Scientist: The target is the regulatory protein RecX from Phycisphaera mikurensis: MGRVIRELRPTQRDPGRVTVRVGWPAAEGRRASKGRVVATLPVERAQELRLEPDLAWTAALAEAVTRAAGHDRAFRSACNRIGSRAMSRGMLADRLRRAGHEPEAVGSALDRVGRLGLLDDAAFARALVRETLRAKPAGERLLRQKLMEKRVPRGVADAVLAEHRDDRKQRAEAGEDVDAEAIAFAVKKASTPSMQRLDPQARRRRLQGQLARRGFGFGVIDRALREALHPTGDG

The starting minibinder is: GVFEELEKKLEKILEKYKGKDNIYDFVTAIDDVANGKGEENLDKLSDDELERLSRQATSQVKDYLKSVRAR

Here is the predicted structure of the unmutated complex.
């Protein structure tokens, strides 16, 4: 006679979950052990596994309970992390793995939160592009770098950046100077005391480097250097 | 009918949890309704009704997240 389920008890904070306590049953000349808690899992999963007191704690049952409890822990962790802030599927996956969740449990949690609409890589990517541009002007190369740093899949990043390019093209065709913020950024940088101490050639090279690090293309950089270092209308 | 009862359940769940930091409980309740763990069988819904229910559940999850993250 092996170990058995000694007790199934609702948790105090969450009655939708039960703890499973396992120990030795009573036998001739031996009292039943109190046992030890081996898992916590949702009531629904315990019902599906037909857990009940005195059920034999076989290796197969132990494995099934451990898997169900592990999947629930990963899903709960995923929900809590998503609640604190938006993130990409890849960011969430990394955090769950670093927290020690098993790969299968991570995959199950990611699939479940994805089906429920808690993850949307395209929406996350669009928000990241908007937030990046709100903070400082940025060229497409820097936007792609930030999307990659946040684990946005290449296909999603490509699509979002294509939307961004199309929007800028339409605004330019409507007469907007879509590079005005990049130019203003360059003018401001050129006006700093450290920049103004440089000879003209060194200043141009340093400003060019700063603009390149912001991800701007050659055409935008060239215009920004001309306007920042030889302002029109100032005389 | 069945669809309207499930739709009403989703609305009640949102009312219960809106603005509260109980994400795991909210998501579990929505998942139970949207994946056939409610009192009515999803098998009784047409494909169109299932799609409408799924869109409503997703919309309510997004609204709930905004209410929690705005804190």
């Amino acid at each position: 006679m092996g170990r058995v389920i000694r007790e199934l008890r609702p948790t105090q904070r969450d009655p939708g979950r039960v703890t499973v306590r396992v120990g030795w049953p009573a036998a001739e000349g031996r009292r039943a052990s109190k046992g030890r808690v081996v898992a916590t899992l949702p009531v629904e999963r315990a019902q599906e596994l037909r857990l009940e007191p005195d059920l034999a704690w076989t290796a197969a049952l132990a494995e099934a309970v451990t898997r169900a409890a592990g999947h629930d822990r990963a899903f709960r962790s995923a929900c809590n992390r998503i609640g604190s802030r938006a993130m990409s599927r890849g960011m969430l996956a990394d955090r769950l793995r670093r927290a020690g969740h098993e790969p299968e449990a991570v995959g199950s949690a990611l699939d479940r939160v994805g089906r429920l609409g808690l993850l949307d890589d395209a929406a996350f990517a669009r928000a990241l592009v908007r937030e990046t541009l709100r903070a400082k002007p940025a060229g497409e190369r820097l936007l792609r770098q930030k999307l990659m740093e946040k684990r946005v899949p290449r296909g999603v990043a490509d699509a979002v950046l294509a939307e961004h390019r199309d929007d800028r093209k339409q605004r330019a065709e409507a007469g907007e100077d879509v590079d005005a913020e990049a130019i203003a950024f360059a003018v401001k940088k050129a006006s700093t005391p450290s920049m103004q101490r440089l000879d003209p050639q060194a200043r141009r090279r340093r400003l060019q480097g700063q603009l390149a690090r912001r991800g701007f293309g050659f055409g935008v950089i060239d215009r920004a250097l001309r306007e920042a270092l030889h302002p029109t209308g100032d005389g | 009918g069945v669809f309207e009862e499930l739709e009403k359940k989703l609305e009640k769940i949102l009312e219960k949890y809106k603005g509260k930091d109980n994400i795991y409980d909210f998501v579990t309740a929505i998942d139970d309704v949207a994946n056939g763990k409610g009192e009515e069988n999803l098998d009784k819904l047409s494909d169109d009704e299932l799609e409408r229910l799924s869109r409503q559940a997703t919309s309510q999850v997004k609204d709930y997240l905004k209410s929690v993250r705005a804190r």

All structures and outcomes here are computed predictions, not measurements.

With the starting design as the reference, take Y24E. The binder's Tyr24 hydrogen-bonds to the target's Asp72 and rests against Phe75, Arg76 and Cys79. What is the predicted impact on binding strength?

Colleague: Predicted strength drops sharply, and no reliable pose emerges. Glutamate probably cannot replace the ring's broad packing, and it would bring a negative charge toward Asp72.

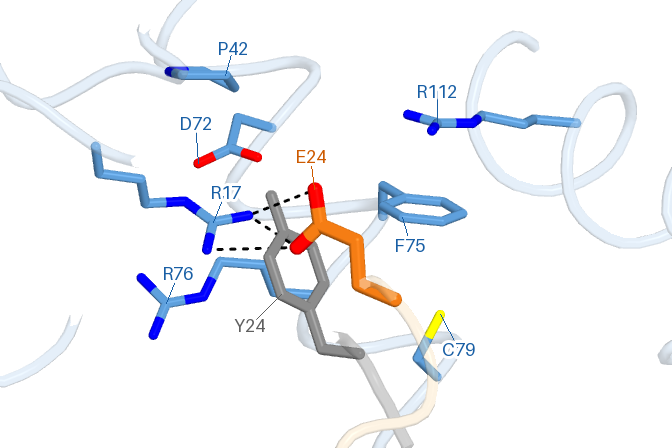
Y24E near the target's Asp72, Phe75, Arg76 and Cys79, with the old side chain gray, the new one orange and target residues blue. These views use one predicted model apiece and draw its polar contacts as dashes; the text counts only contacts that most of the models share.

Scientist: Binder Arg69 hydrogen-bonds to the backbone of the target's Ile82 and Arg85, and lies against Arg85 and Ala86. True or false: R69K and the reference should bind about equally?

Colleague: False; the variant is predicted to bind worse, with an uncertain placement. Lysine keeps the charge, so what matters may be arginine's guanidinium group, which can bridge several backbone oxygens.

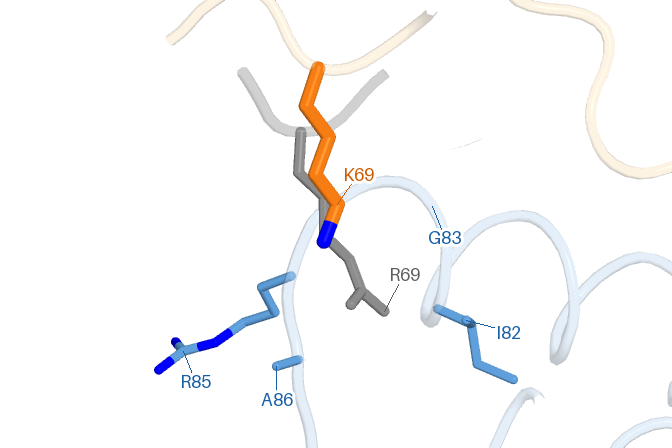
R69K beside the target's Ile82, Arg85 and Ala86.

Scientist: Binder Val61 touches the target's Leu118. Does V61N make a weaker binder in the model?

Colleague: Yes, much weaker, and the model cannot settle on a complex. Asparagine is similar in size, but its amide would likely give up water to face a leucine that offers no hydrogen bonds.

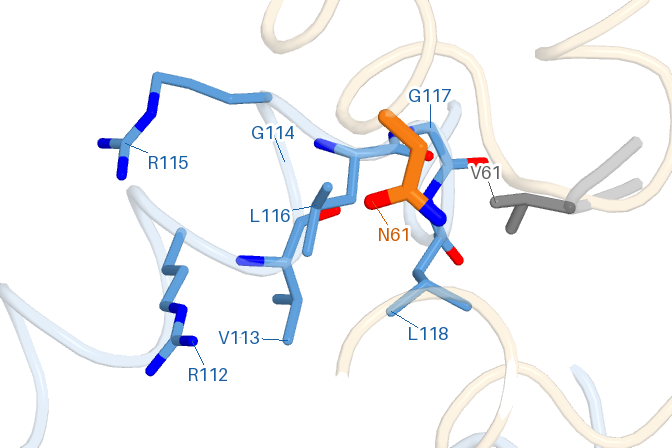
V61N overlaid on the reference pose, near the target's Leu116 and Leu118.

Scientist: Would ordering R69W, replacing the arginine that bonds to the target's Ile82 and Arg85 backbone, give me a better binder?

Colleague: No, a worse one is expected, without a dependable pose. Tryptophan has just one side-chain hydrogen-bond donor, so it probably cannot reproduce both links.

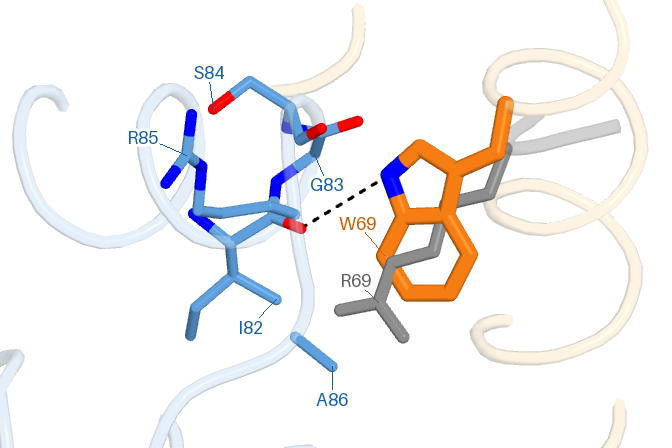
R69W next to the target's Ile82, Arg85 and Ala86.

Scientist: In the binder's second helix, Ile23 contacts the target's Cys79 and Gly83, while Asn35 has no consistent partner. Is I23V/N35Y likely to reinforce the interaction?

Colleague: Yes, likely reinforced, and this design becomes the reference. Val23 still touches Cys79. Tyr35 lies against the target's Arg115 and Leu116 and hydrogen-bonds to the Arg115 backbone. Binder Asp31 gains a salt bridge to Arg115, and binder Lys37 is no longer near the like-charged target Arg45. The tyrosine plausibly extends the interface, but the two substitutions come together, so neither can take the credit.

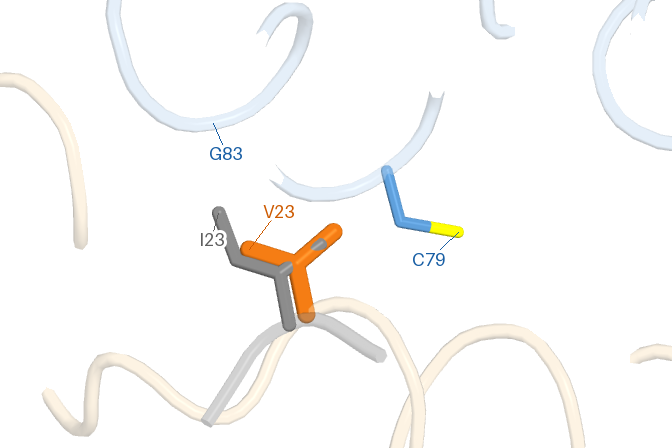
I23V by the target's Cys79 and Gly83.

Scientist: Binder Ile30 only grazes the target's Leu116. By your best estimate, does I30D strengthen, weaken or preserve binding?

Colleague: It weakens it greatly, by this estimate, leaving no trustworthy pose. So light a contact hardly explains that. Isoleucine may support the binder's own core, or a charge may be costly beside this hydrophobic patch.

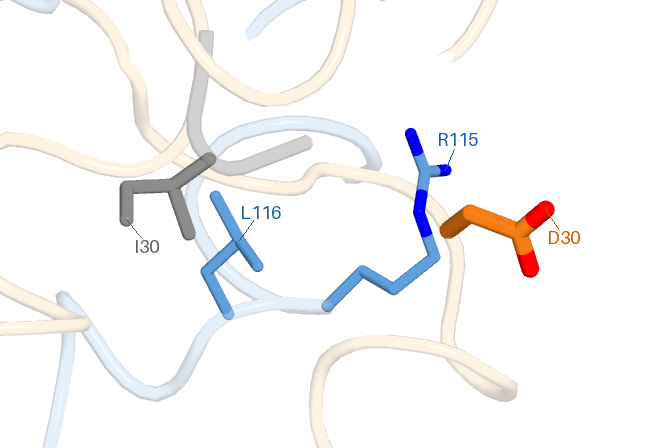
I30D superimposed on the reference pose, near the target's Arg115 and Leu116.

Scientist: Leu65, in the binder's fourth helix, sits against the target's Ile82 and Leu118. How does L65V affect computed binding strength?

Colleague: It increases greatly, so the reference now carries I23V/N35Y/L65V. Val65 keeps both partners, while binder Val61 adds the target's Leu116 and binder Lys62 reaches its Gly117. The shorter side chain may let the helix settle closer while remaining hydrophobic.

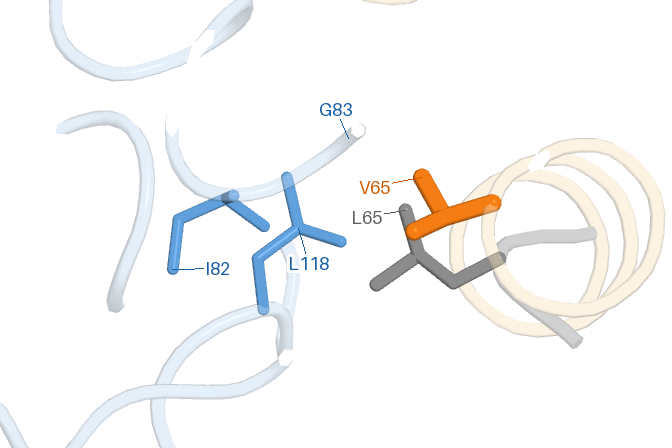
L65V with the target's Ile82 and Leu118.

Scientist: Binder Val61 now meets both Leu116 and Leu118 of the target. On this background, V61N should bind about as well as the reference: true or false?

Colleague: False; it is predicted to bind far worse, with no well-defined complex. The improvements elsewhere apparently cannot offset a polar amide against two leucines.

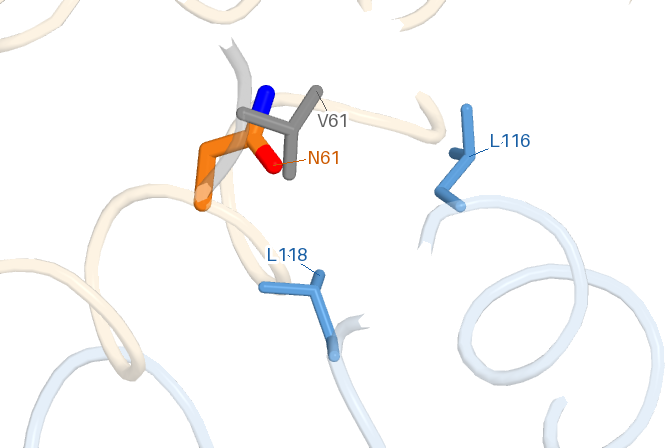
V61N laid over the reference pose, by the target's Leu116 and Leu118.

Scientist: Binder Lys62 touches the target's Gly117, and binder Arg69 retains its backbone bonds to Ile82 and Arg85. Is K62F/R69M predicted to be a weaker binder?

Colleague: Yes, far weaker, and its position on the target is unresolved. Methionine cannot donate arginine's side-chain hydrogen bonds, and phenylalanine might crowd the Gly117 loop, but their effects cannot be separated.

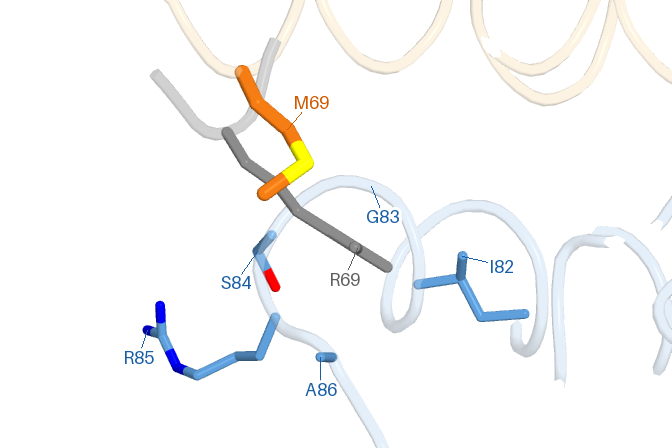
R69M near the target's Ile82, Arg85 and Ala86.

Scientist: Binder Tyr24 now hydrogen-bonds to the target's Arg17 as well as Asp72, and contacts Phe75, Arg76 and Cys79. Binder Tyr35 covers Arg115 and Leu116. Would Y24W/Y35W be a better binder to order?

Colleague: No, the prediction is for a much worse one, with no convincing pose. Both positions stay aromatic, but lose their hydroxyls and grow bulkier. Either change, or both, could spoil the fit.

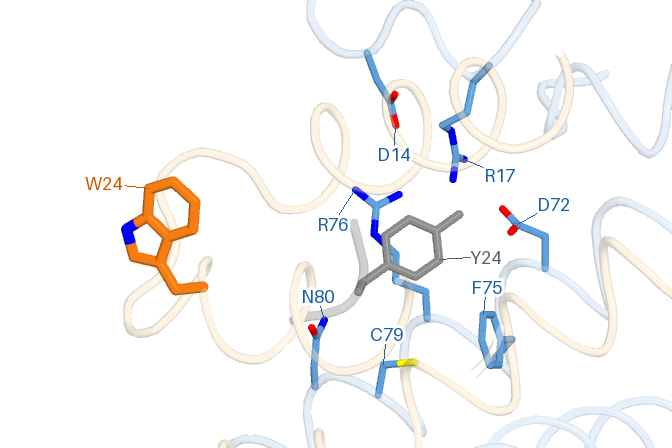
Y24W placed on the reference pose, among the target's Arg17, Asp72, Phe75 and Arg76.

Scientist: Binder Thr58 leans on the target's Leu116. Is the interaction likely to be reinforced by T58R?

Colleague: No, it is likely left as is, and we keep Thr58. Arg58 reaches the target's Arg115, Leu116 and Gly117, but binder Lys62 loses Gly117. The changes may cancel out; touching more residues does not guarantee an improvement.

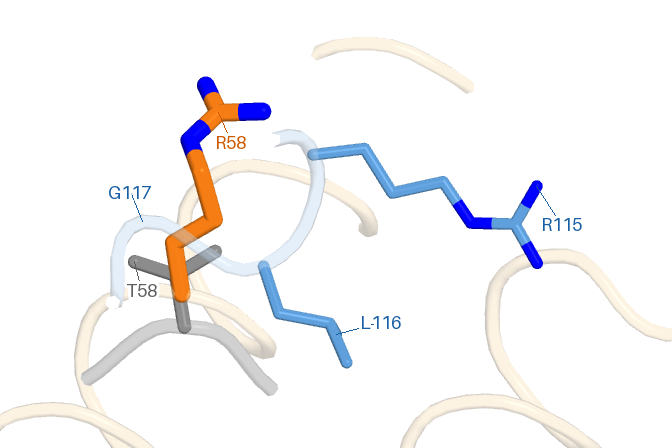
T58R alongside the target's Arg115, Leu116 and Gly117.

Scientist: Ser54, also in the binder's fourth helix, has no lasting contact with the target. Would you estimate that S54R strengthens, weakens or preserves binding?

Colleague: It strengthens it, by this estimate, and S54R joins the reference. Arg54 has no lasting target contact either, so the contacts don't explain the gain. Arginine favors helices more than serine does and might steady the binder, but that is conjecture.

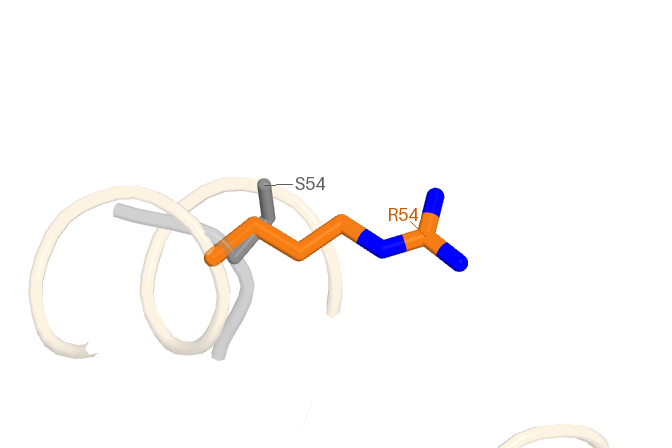
S54R, with no target residue close enough to be drawn.

Scientist: Binder Val65 contacts the target's Ile82 and Leu118, and binder Arg69 bonds to the Ile82 and Arg85 backbone. What does V65F/R69W do to predicted binding strength?

Colleague: It decreases, so the reference stays. Phe65 touches the same two residues. Trp69 lies against Ile82, Arg85 and Ala86 and keeps the hydrogen bond to Ile82, but lacks the one to Arg85. That loss fits the earlier result for R69W alone, though phenylalanine's bulk could also hold the helix away.

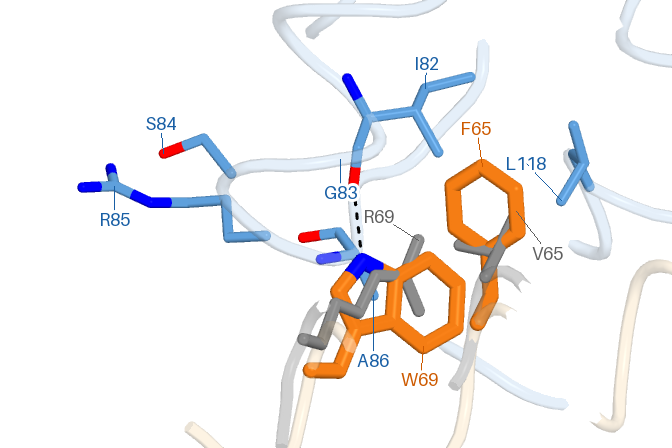
V65F/R69W with the target's Ile82, Arg85, Ala86 and Leu118.

Scientist: With Arg54 in place, binder Val61 still sits against the target's Leu116 and Leu118. True or false: V61N and this reference are expected to bind about equally?

Colleague: False; the variant is expected to bind far worse and again has no credible pose. The same result across these backgrounds suggests that the site needs a nonpolar side chain.

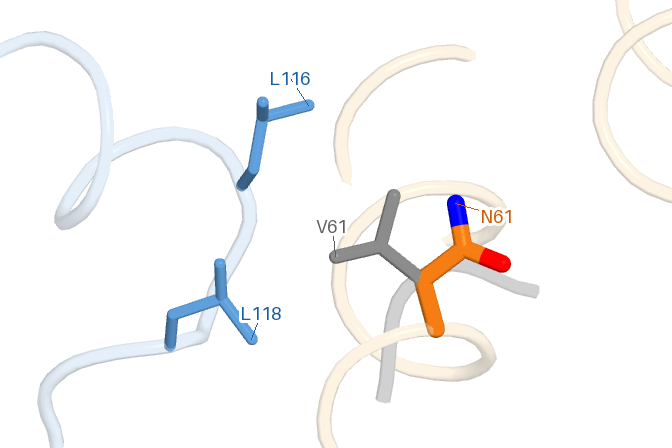
V61N overlaid on the reference pose, beside the target's Leu116 and Leu118.

Scientist: Binder Val23 currently touches the target's Cys79 and Gly83. Does V23T weaken the modelled binding?

Colleague: No, modelled binding is about unchanged, and Val23 stays. Threonine keeps both contacts. It has nearly valine's branched shape, and this site seems to tolerate a hydroxyl.

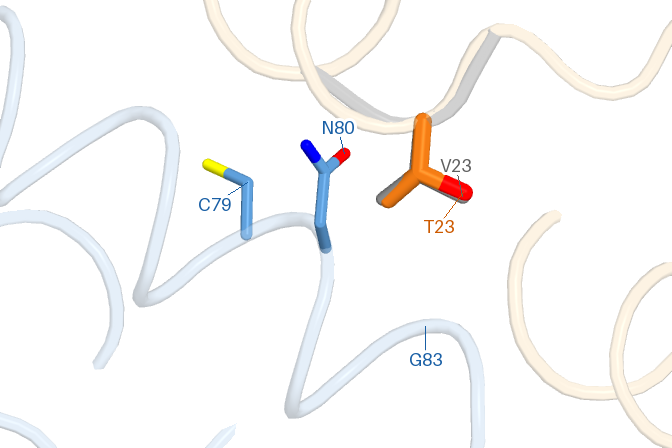
V23T near the target's Cys79, Asn80 and Gly83.

Scientist: Which design comes out best overall?

Colleague: The one carrying I23V/N35Y/S54R/L65V. It is predicted to bind far better than the start, with a confidently modelled interface: GVFEELEKKLEKILEKYKGKDNVYDFVTAIDDVAYGKGEENLDKLSDDELERLRRQATSQVKDYVKSVRAR

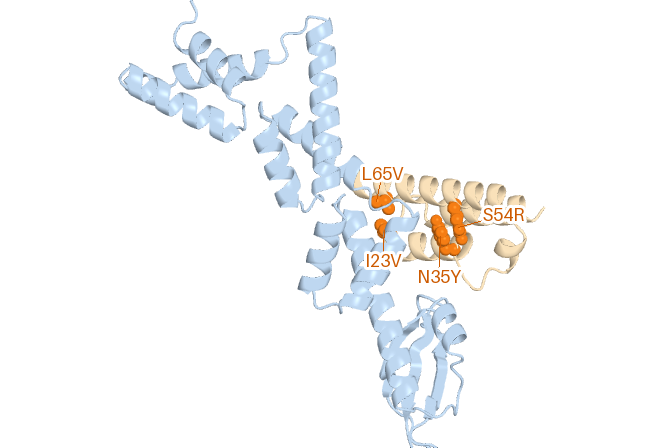
The whole final complex, with the target pale blue, the binder pale orange and side chains that differ from the start as orange spheres.

Scientist: So what does this target want from a binder?

Colleague: The predictions favor two helices presenting compact hydrophobic side chains to the target's Phe75, Cys79, Ile82, Leu116 and Leu118. Binder Val27, Val61 and Val65 supply much of that packing, with valine preferred to leucine at 65. Position 23 accepts valine or threonine.

Around that patch, they favor specific polar partners. Binder Tyr24 combines ring packing with hydrogen bonds to the target's Arg17 and Asp72, and binder Arg69 holds the backbone of Ile82 and Arg85. Binder Tyr35 and Asp31 engage the target's Arg115, with Asp31 also pairing with Arg112, although neither contribution is isolated. Arginine is favored at binder position 54 for reasons that remain unclear, and brings no gain at 58.

They argue against glutamate at binder position 24, aspartate at 30, asparagine at 61, and replacing Arg69, even with lysine. Larger aromatics at 24, 35, 62 and 65 also warrant caution, though each appears only alongside another substitution.